# Reading a nanobody interface on an ASCH domain

A leucine sits on a helix of our target, offering a binder both a greasy side chain and a polar backbone. The target is an ASCH domain-containing protein from the Patescibacteria group, possibly one domain of a longer chain, and the binder is a nanobody. Nothing here is measured: every structure and every effect on binding is a prediction.

The target: MKTLKFDEKFVGPILAGEKTNTWRLFDEKNLKTGDEIEFINKQTGETFAKAKLTDVFEKPFKDLTPEDFEGHEKFPSEKEMFETYSKYYGKQVSSQTPVKIIHFKLL

The starting nanobody: QVQLQESGGGLVQAGGSLRLSCAASGNIKRIYIMGWYRQAPGKEREFVAAITRDGVTGYADSVKGRFTISRDNAKNTVYLQMNSLKPEDTAVYYCASNQGEYWGQGTQVTVSS

The two are predicted to dock like this:
Amino acid sequence: MKTLKFDEKFVGPILAGEKTNTWRLFDEKNLKTGDEIEFINKQTGETFAKAKLTDVFEKPFKDLTPEDFEGHEKFPSEKEMFETYSKYYGKQVSSQTPVKIIHFKLL
Amino acid sequence: QVQLQESGGGLVQAGGSLRLSCAASGNIKRIYIMGWYRQAPGKEREFVAAITRDGVTGYADSVKGRFTISRDNAKNTVYLQMNSLKPEDTAVYYCASNQGEYWGQGTQVTVSS
């Protein structure tokens, strides 16, 4: 079973139906539309939901549209967004970096 | 089809408690999450709490530590225990299944100062 880990702060918004979109960089899990995924609380290691991926696609950050943010948390600025992901992945992130956009529905 | 029936709303003094119930009937096997949302006059509907089929719970920050969601599987019923109520908790509380595929009619909660 493929899994996705989330910071505990996202558990509530995901269960609420407010967060329905997650972004992943440098993804090697080969996630595809239609996959059934377990969502893991990163802090506890516990499964908190099961989901079906309803749309999975990839584009560079520079090509993001307002629609790509629907159901996703916002950042104070583009600079802070790139810094956040660079710190998280330990790699340089820029407007040219591909981002995998993953829409999901809880099961 | 799923039907949701709320009960337990009413008028209560600030600092008081209420317990809301939501009984589910119909095609309940398709329900994977049940929750409570609320809407105050002039405001958008907001998430309050949810519980999954597996018993995992989630809460809005504004109610964490004061509200507890639970379920009784034998009765297909979800409860919201609301403690330390504040005037700001005044709203119509709606039960929802599957994040809003089905909604109850709502029950009024009024917290007086």
């Amino acid at each position: 079973m493929k899994t996705l880990k989330f910071d505990e702060k996202f558990v509530g918004p995901i269960l609420a139906g407010e967060k329905t979109n997650t972004w992943r960089l440098f993804d090697e899990k080969n996630l595809k539309t239609g996959d059934e995924i377990e969502f893991i609380n990163k802090q506890t290691g516990e499964t908190f939901a099961k989901a079906k991926l309803t749309d999975v696609f990839e584009k560079p950050f520079k090509d993001l549209t307002p629609e790509d943010f629907e159901g996703h948390e916002k950042f104070p600025s583009e600079k802070e967004m790139f810094e956040t992901y660079s710190k998280y992945y330990g790699k340089q992130v820029s407007s040219q970096t591909p981002v995998k956009i993953i829409h999901f529905k809880l099961l | 089809q799923v039907q949701l029936q709320e009960s337990g709303g009413g008028l209560v003094q600030a600092g008081g408690s209420l317990r809301l119930s939501c009984a589910a009937s119909g095609n309940i096997k398709r329900i994977y999450i049940m929750g409570w949302y609320r809407q105050a006059p002039g405001k958008e509907r907001e998430f309050v709490a949810a519980i999954t089929r597996d018993g995992v719970t989630g809460y809005a920050d504004s109610v964490k530590g004061r509200f507890t969601i639970s379920r009784d599987n034998a009765k297909n019923t979800v409860y919201l225990q609301m403690n330390s109520l504040k005037p700001e908790d005044t709203a119509v509380y709606y039960c929802a299944s599957n994040q809003g595929e089905y909604w109850g009619q709502g029950t009024q909660v009024t917290v007086s100062s």

Numbering runs sequentially along each chain, without an antibody scheme. Our leucine is Leu15, and nearby the target presents a strand carrying Phe48 and a tail ending in Leu106 and Leu107. Every edit is made in the nanobody.

## 1. Gln99→Leu

We begin in CDR3, where Gln99 hydrogen-bonds to the backbone of the target's Ile14 and Leu15 and rests against Ala16, Gly17 and Leu106. Leucine is predicted to be strongly deleterious. No reliable pose emerges, plausibly because a hydrocarbon side chain cannot make those bonds.

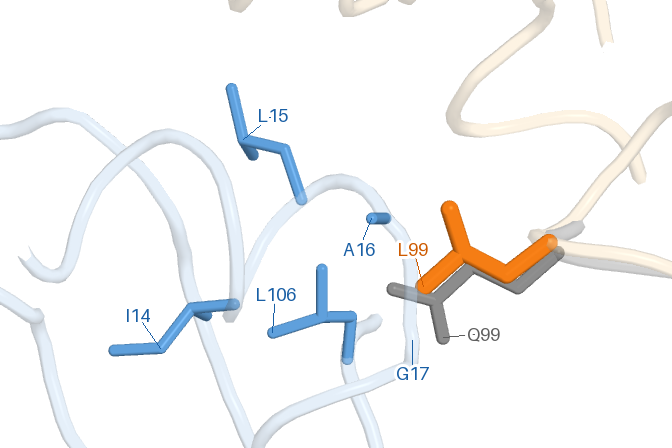
Gln99→Leu near Ile14, Leu15 and Leu106, with the old side chain gray, the new one orange and target residues blue. Each close-up shows one of several predicted models, with close polar atoms joined by dashes; the text counts only contacts that most of the models share.

## 2. Thr52→Asp

Thr52, in CDR2, only grazes the target's Leu15 and Phe48. With aspartate, predicted affinity is far lower. The placement becomes uncertain; a charge is probably unwelcome beside two hydrophobic side chains.

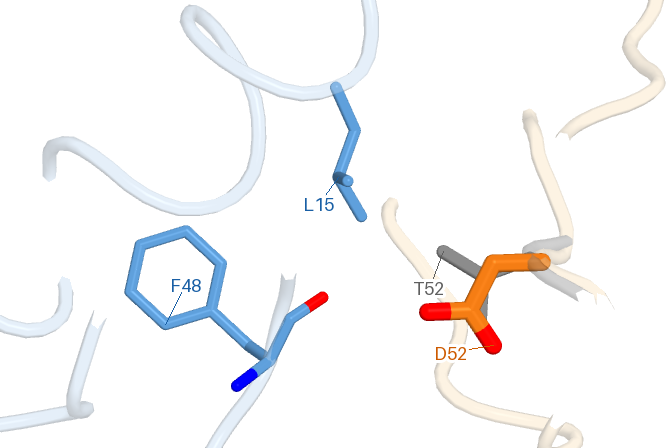
Thr52→Asp beside the target's Leu15 and Phe48.

## 3. Gln99→Tyr

Now tyrosine replaces the glutamine that bonds to the target's helix. This is expected to hurt badly, and no convincing complex forms. Tyrosine can hydrogen-bond, but its long, rigid ring likely puts the hydroxyl in the wrong place.

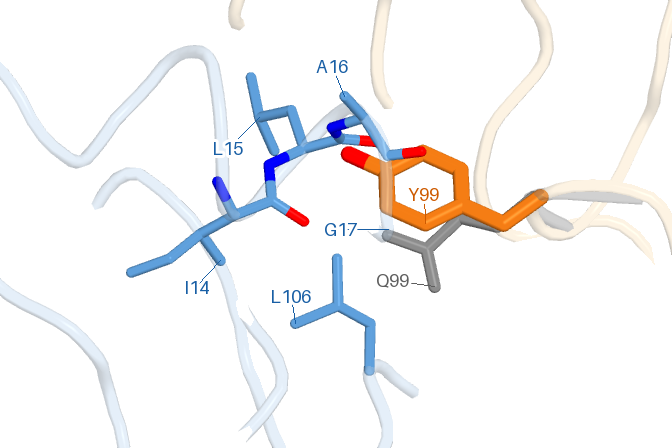
Gln99→Tyr with target residues Ile14 to Gly17 and Leu106.

## 4. Ala50→Arg and Gln99→Ala

Ala50, in CDR2, brushes the target's Leu15, while Gln99 holds the backbone there. This mutant is predicted to bind much worse, with no dependable pose. Arginine may crowd the helix and alanine lacks the amide, but we cannot separate their effects.

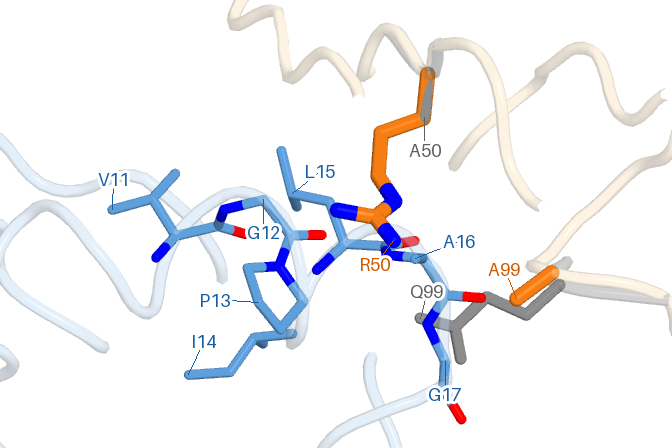
Ala50→Arg and Gln99→Ala along the target's Val11 to Gly17.

## 5. Gly58→Ala

Gly58, in CDR2, makes only faint contact with the target's Leu15. Alanine is predicted to be beneficial. It settles against Leu15, suggesting that one methyl fills a small gap, although Gln99 loses touch with Ala16. We carry this edit forward.

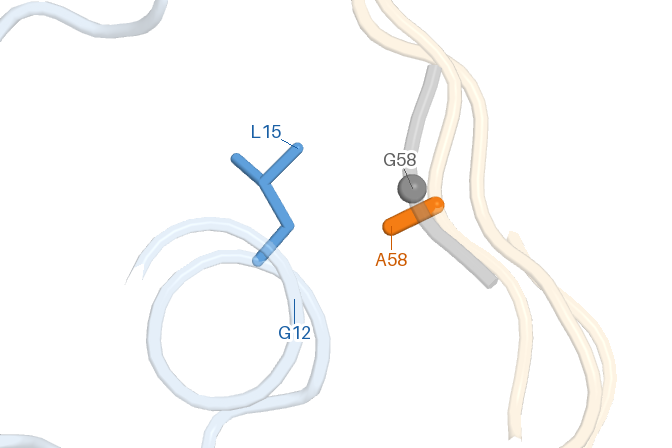
Gly58→Ala beside the target's Gly12 and Leu15.

## 6. Ile33→Val

Ile33, in CDR1, also leans on the target's Leu15. Shortening it is predicted to weaken binding sharply. Valine hardly reaches the leucine, so the missing carbon seems to matter for a snug fit.

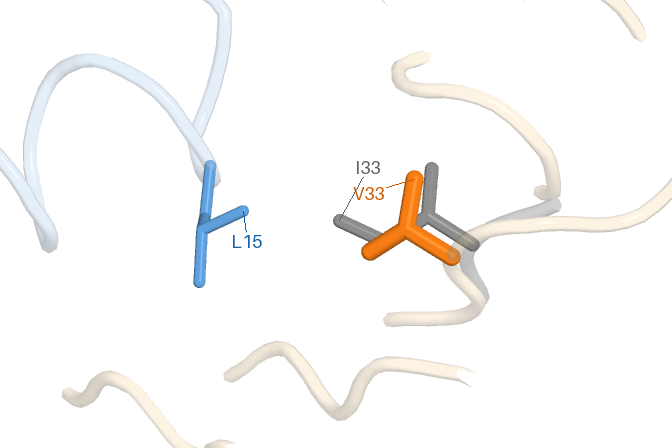
Ile33→Val next to the target's Leu15.

## 7. Tyr32→Phe and Gln99→Ser

Tyr32, in CDR1, bonds to the backbone of the target's Leu106 and lies against Leu106 and Leu107; Gln99 still grips the helix. Together, these edits are expected to hurt greatly. The pose is unresolved, and either loss of a polar group could be responsible.

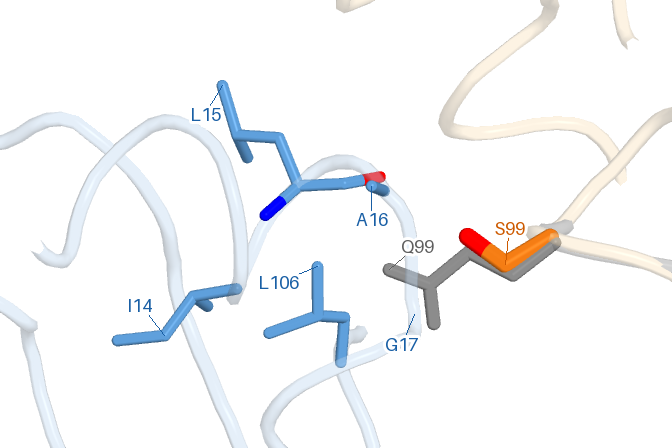
Gln99→Ser, one of the two edits, near the target's Ile14, Leu15 and Leu106.

## 8. Gln99→Ser

Here serine alone replaces the glutamine bonded to the target's Ile14 and Leu15. Predicted affinity is far lower, without a trustworthy pose. Serine is polar but probably too short. This edit could account for the previous result, leaving Tyr32→Phe unjudged.

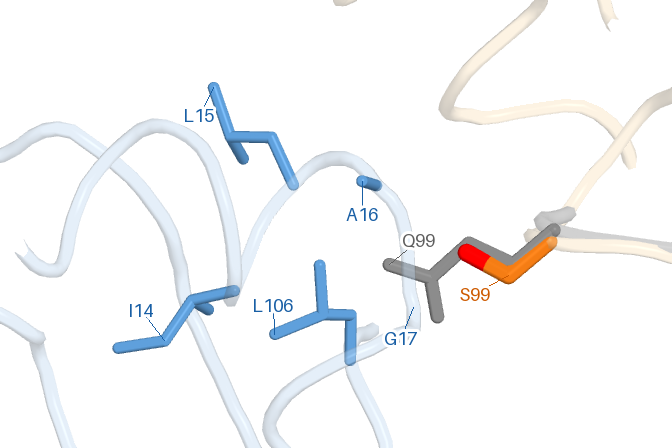
Gln99→Ser with target residues Ile14 to Gly17 and Leu106.

## 9. Tyr32→Glu

Next we swap the ring lying on the target's Leu106 and Leu107 for glutamate. The edit is predicted to be severely deleterious. No clear arrangement survives, perhaps because a carboxylate suits neither the leucines nor the negatively charged chain end.

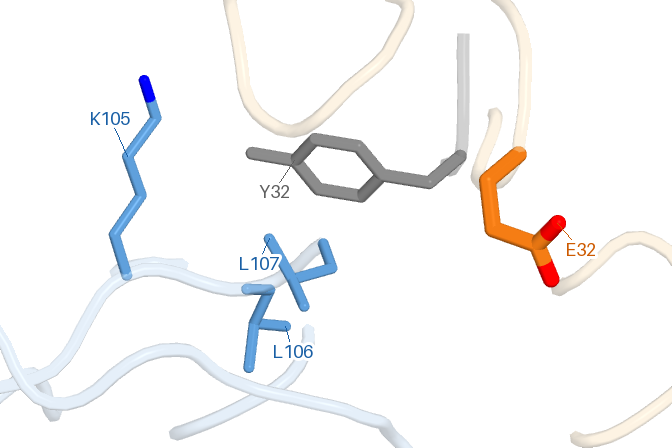
Tyr32→Glu by the target's Lys105, Leu106 and Leu107.

## 10. Val56→Tyr

Val56, in CDR2, sits against the target's Phe48. The tyrosine mutant is predicted to bind better. Its ring keeps Phe48 and adds Val11, Leu15 and Glu46, with a hydrogen bond to Asn41. It appears to suit a hydrophobic patch with a polar rim, and this becomes the best design so far.

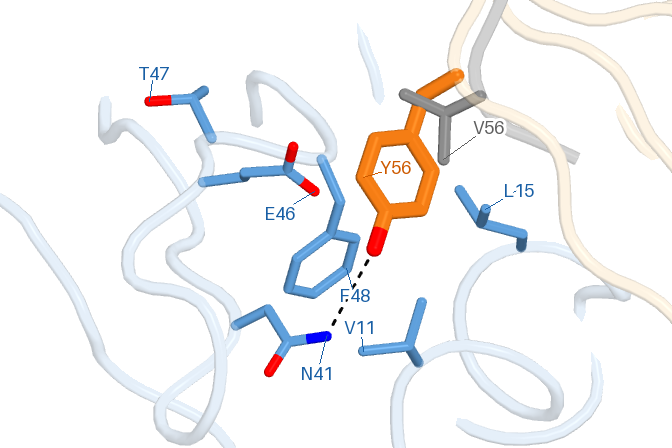
Val56→Tyr among the target's Val11, Leu15, Asn41, Glu46 and Phe48.

## 11. Gln99→Ser

With Tyr56 in place, serine again replaces the glutamine that bonds to the target's helix. It is predicted to weaken binding drastically, leaving the pose in doubt. The extra CDR2 contacts apparently cannot compensate.

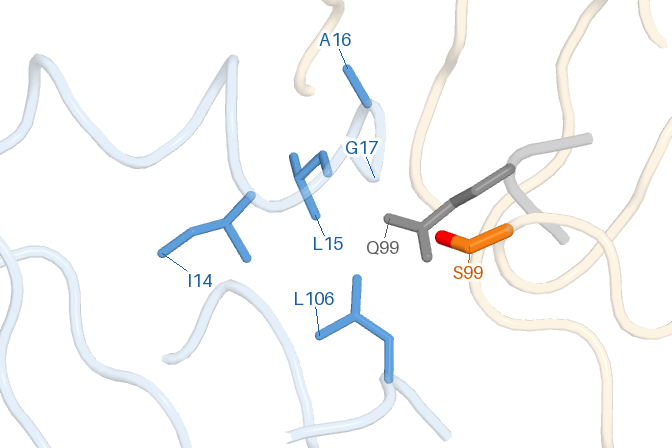
Gln99→Ser facing the target's Ile14, Leu15 and Leu106.

## 12. Gly100→Arg

Gly100, in CDR3, has no lasting contact with the target. Arginine here is expected to hurt. It forms a salt bridge with the target's Glu18, and the nanobody's Tyr37 gains contact with Ala16. However, Ala58 loses its packing on Leu15, and Gln99 its bond to that residue. The new contacts seem not to repay those losses.

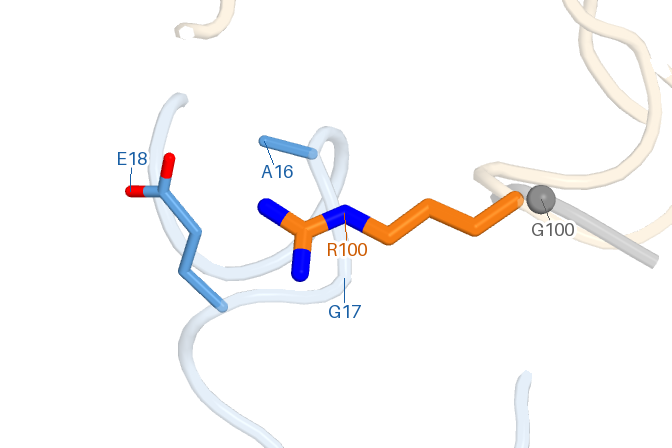
Gly100→Arg near the target's Ala16, Gly17 and Glu18.

## 13. Arg30→Ile and Asp54→Asn

Arg30, in CDR1, touches nothing consistently, and Asp54, in CDR2, just skims the target's Lys50. The pair is predicted to strengthen binding, and we keep both edits.

Ile30 lightly touches the target's Leu107, and Asn54 bonds to the backbone of Thr47. The nanobody's Tyr32 shifts its packing from Leu106 and Leu107 to Ala49 and Lys50, Ile33 gains Leu106, and Tyr37 loses its backbone bond to Ala16. The new bond or the rearrangement may explain the gain, but neither edit earns the credit alone.

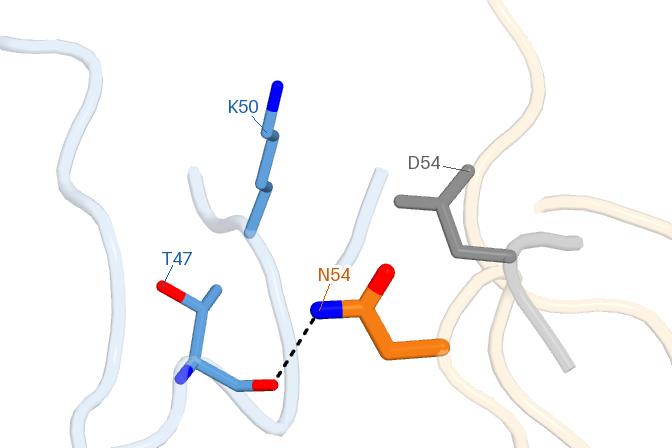
Asp54→Asn, one of the two edits, beside the target's Thr47 and Lys50.

## 14. Tyr56→Phe

In the best design so far, Tyr56 nestles against the target's Val11, Glu46 and Phe48 and now bonds to Thr44 and Glu46. Removing its hydroxyl makes predicted affinity much lower. The complex no longer settles, suggesting that a ring this large needs to satisfy the polar rim.

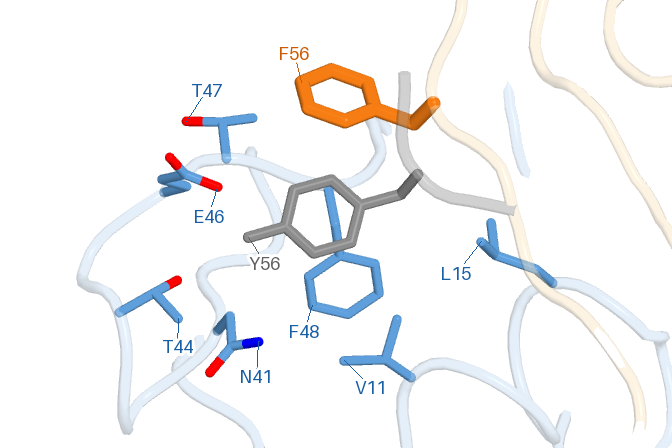
Tyr56→Phe among the target's Val11, Thr44, Glu46 and Phe48.

## 15. Thr52→Met and Asn98→Phe

Thr52 now presses on the target's Leu15 and Phe48 and bonds to the Phe48 backbone. Asn98, in CDR3, contacts Leu107. This mutant is predicted to bind far worse, with no credible pose. Both edits trade a small polar group for greasy bulk, and either could be the cause.

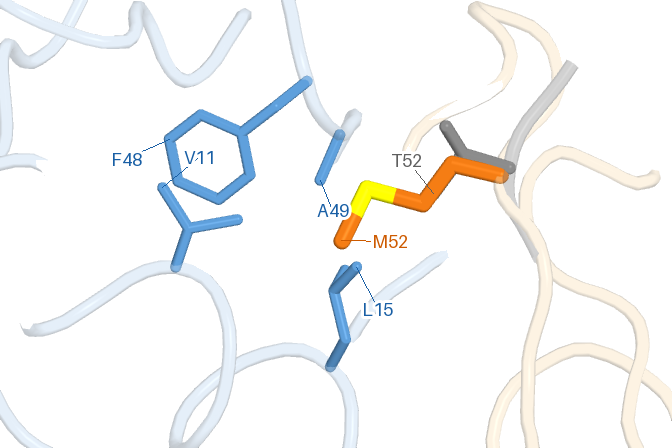
Thr52→Met, one of the two edits, near the target's Leu15 and Phe48.

## 16. Ile30→Leu and Ala58→Phe

Ile30 grazes the target's Leu107, while Ala58 fits against Gly12 and Leu15. The combination is predicted to be highly deleterious, and its placement is unreliable. A ring crowding the helix is a plausible cause, though the leucine cannot be excluded.

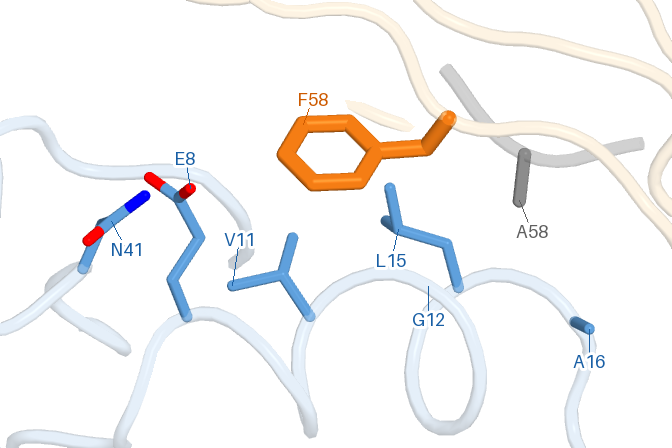
Ala58→Phe, one of the two edits, against the target's Gly12 and Leu15.

## What this target wants

The best design overall is mutant 13, carrying Arg30→Ile, Asp54→Asn, Val56→Tyr and Gly58→Ala. It has a confidently modelled interface and is predicted to bind far better than the starting nanobody.

Its sequence: QVQLQESGGGLVQAGGSLRLSCAASGNIKIIYIMGWYRQAPGKEREFVAAITRNGYTAYADSVKGRFTISRDNAKNTVYLQMNSLKPEDTAVYYCASNQGEYWGQGTQVTVSS

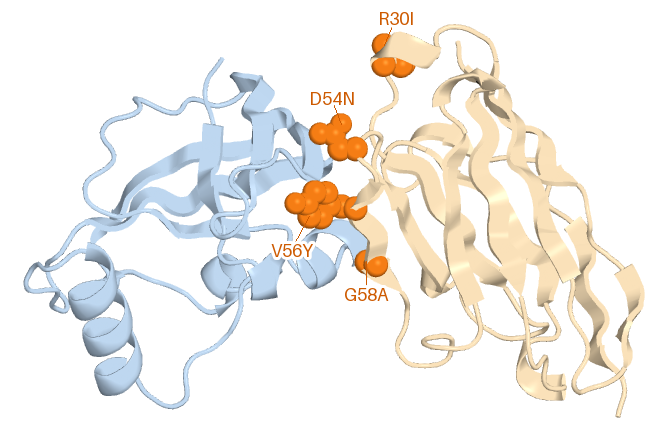
The final complex, with the target pale blue, the nanobody pale orange and the changed side chains as orange spheres.

The predictions favor a close fit around the target's Leu15, supplied by the nanobody's Ile33, Thr52 and a small Ala58. They also favor well-placed hydrogen bonds: glutamine at 99 for the backbone of the target's Ile14 and Leu15, and tyrosine at 56, with its ring on Phe48 and its hydroxyl at the polar rim. In the final model, the nanobody's Tyr32 and Ile33 also pair backbone to backbone with the target's Leu107. Ile30 and Asn54 are supported only together.

The predictions argue against replacing Gln99, shortening Ile33, removing the Tyr56 hydroxyl, or putting acids at 32 or 52. Extra bulk at 50, 52, 58 or 98 is suspect, though tested only in pairs. Even a new salt bridge, as from Arg100, is disfavored when the contacts around the target's Leu15 loosen.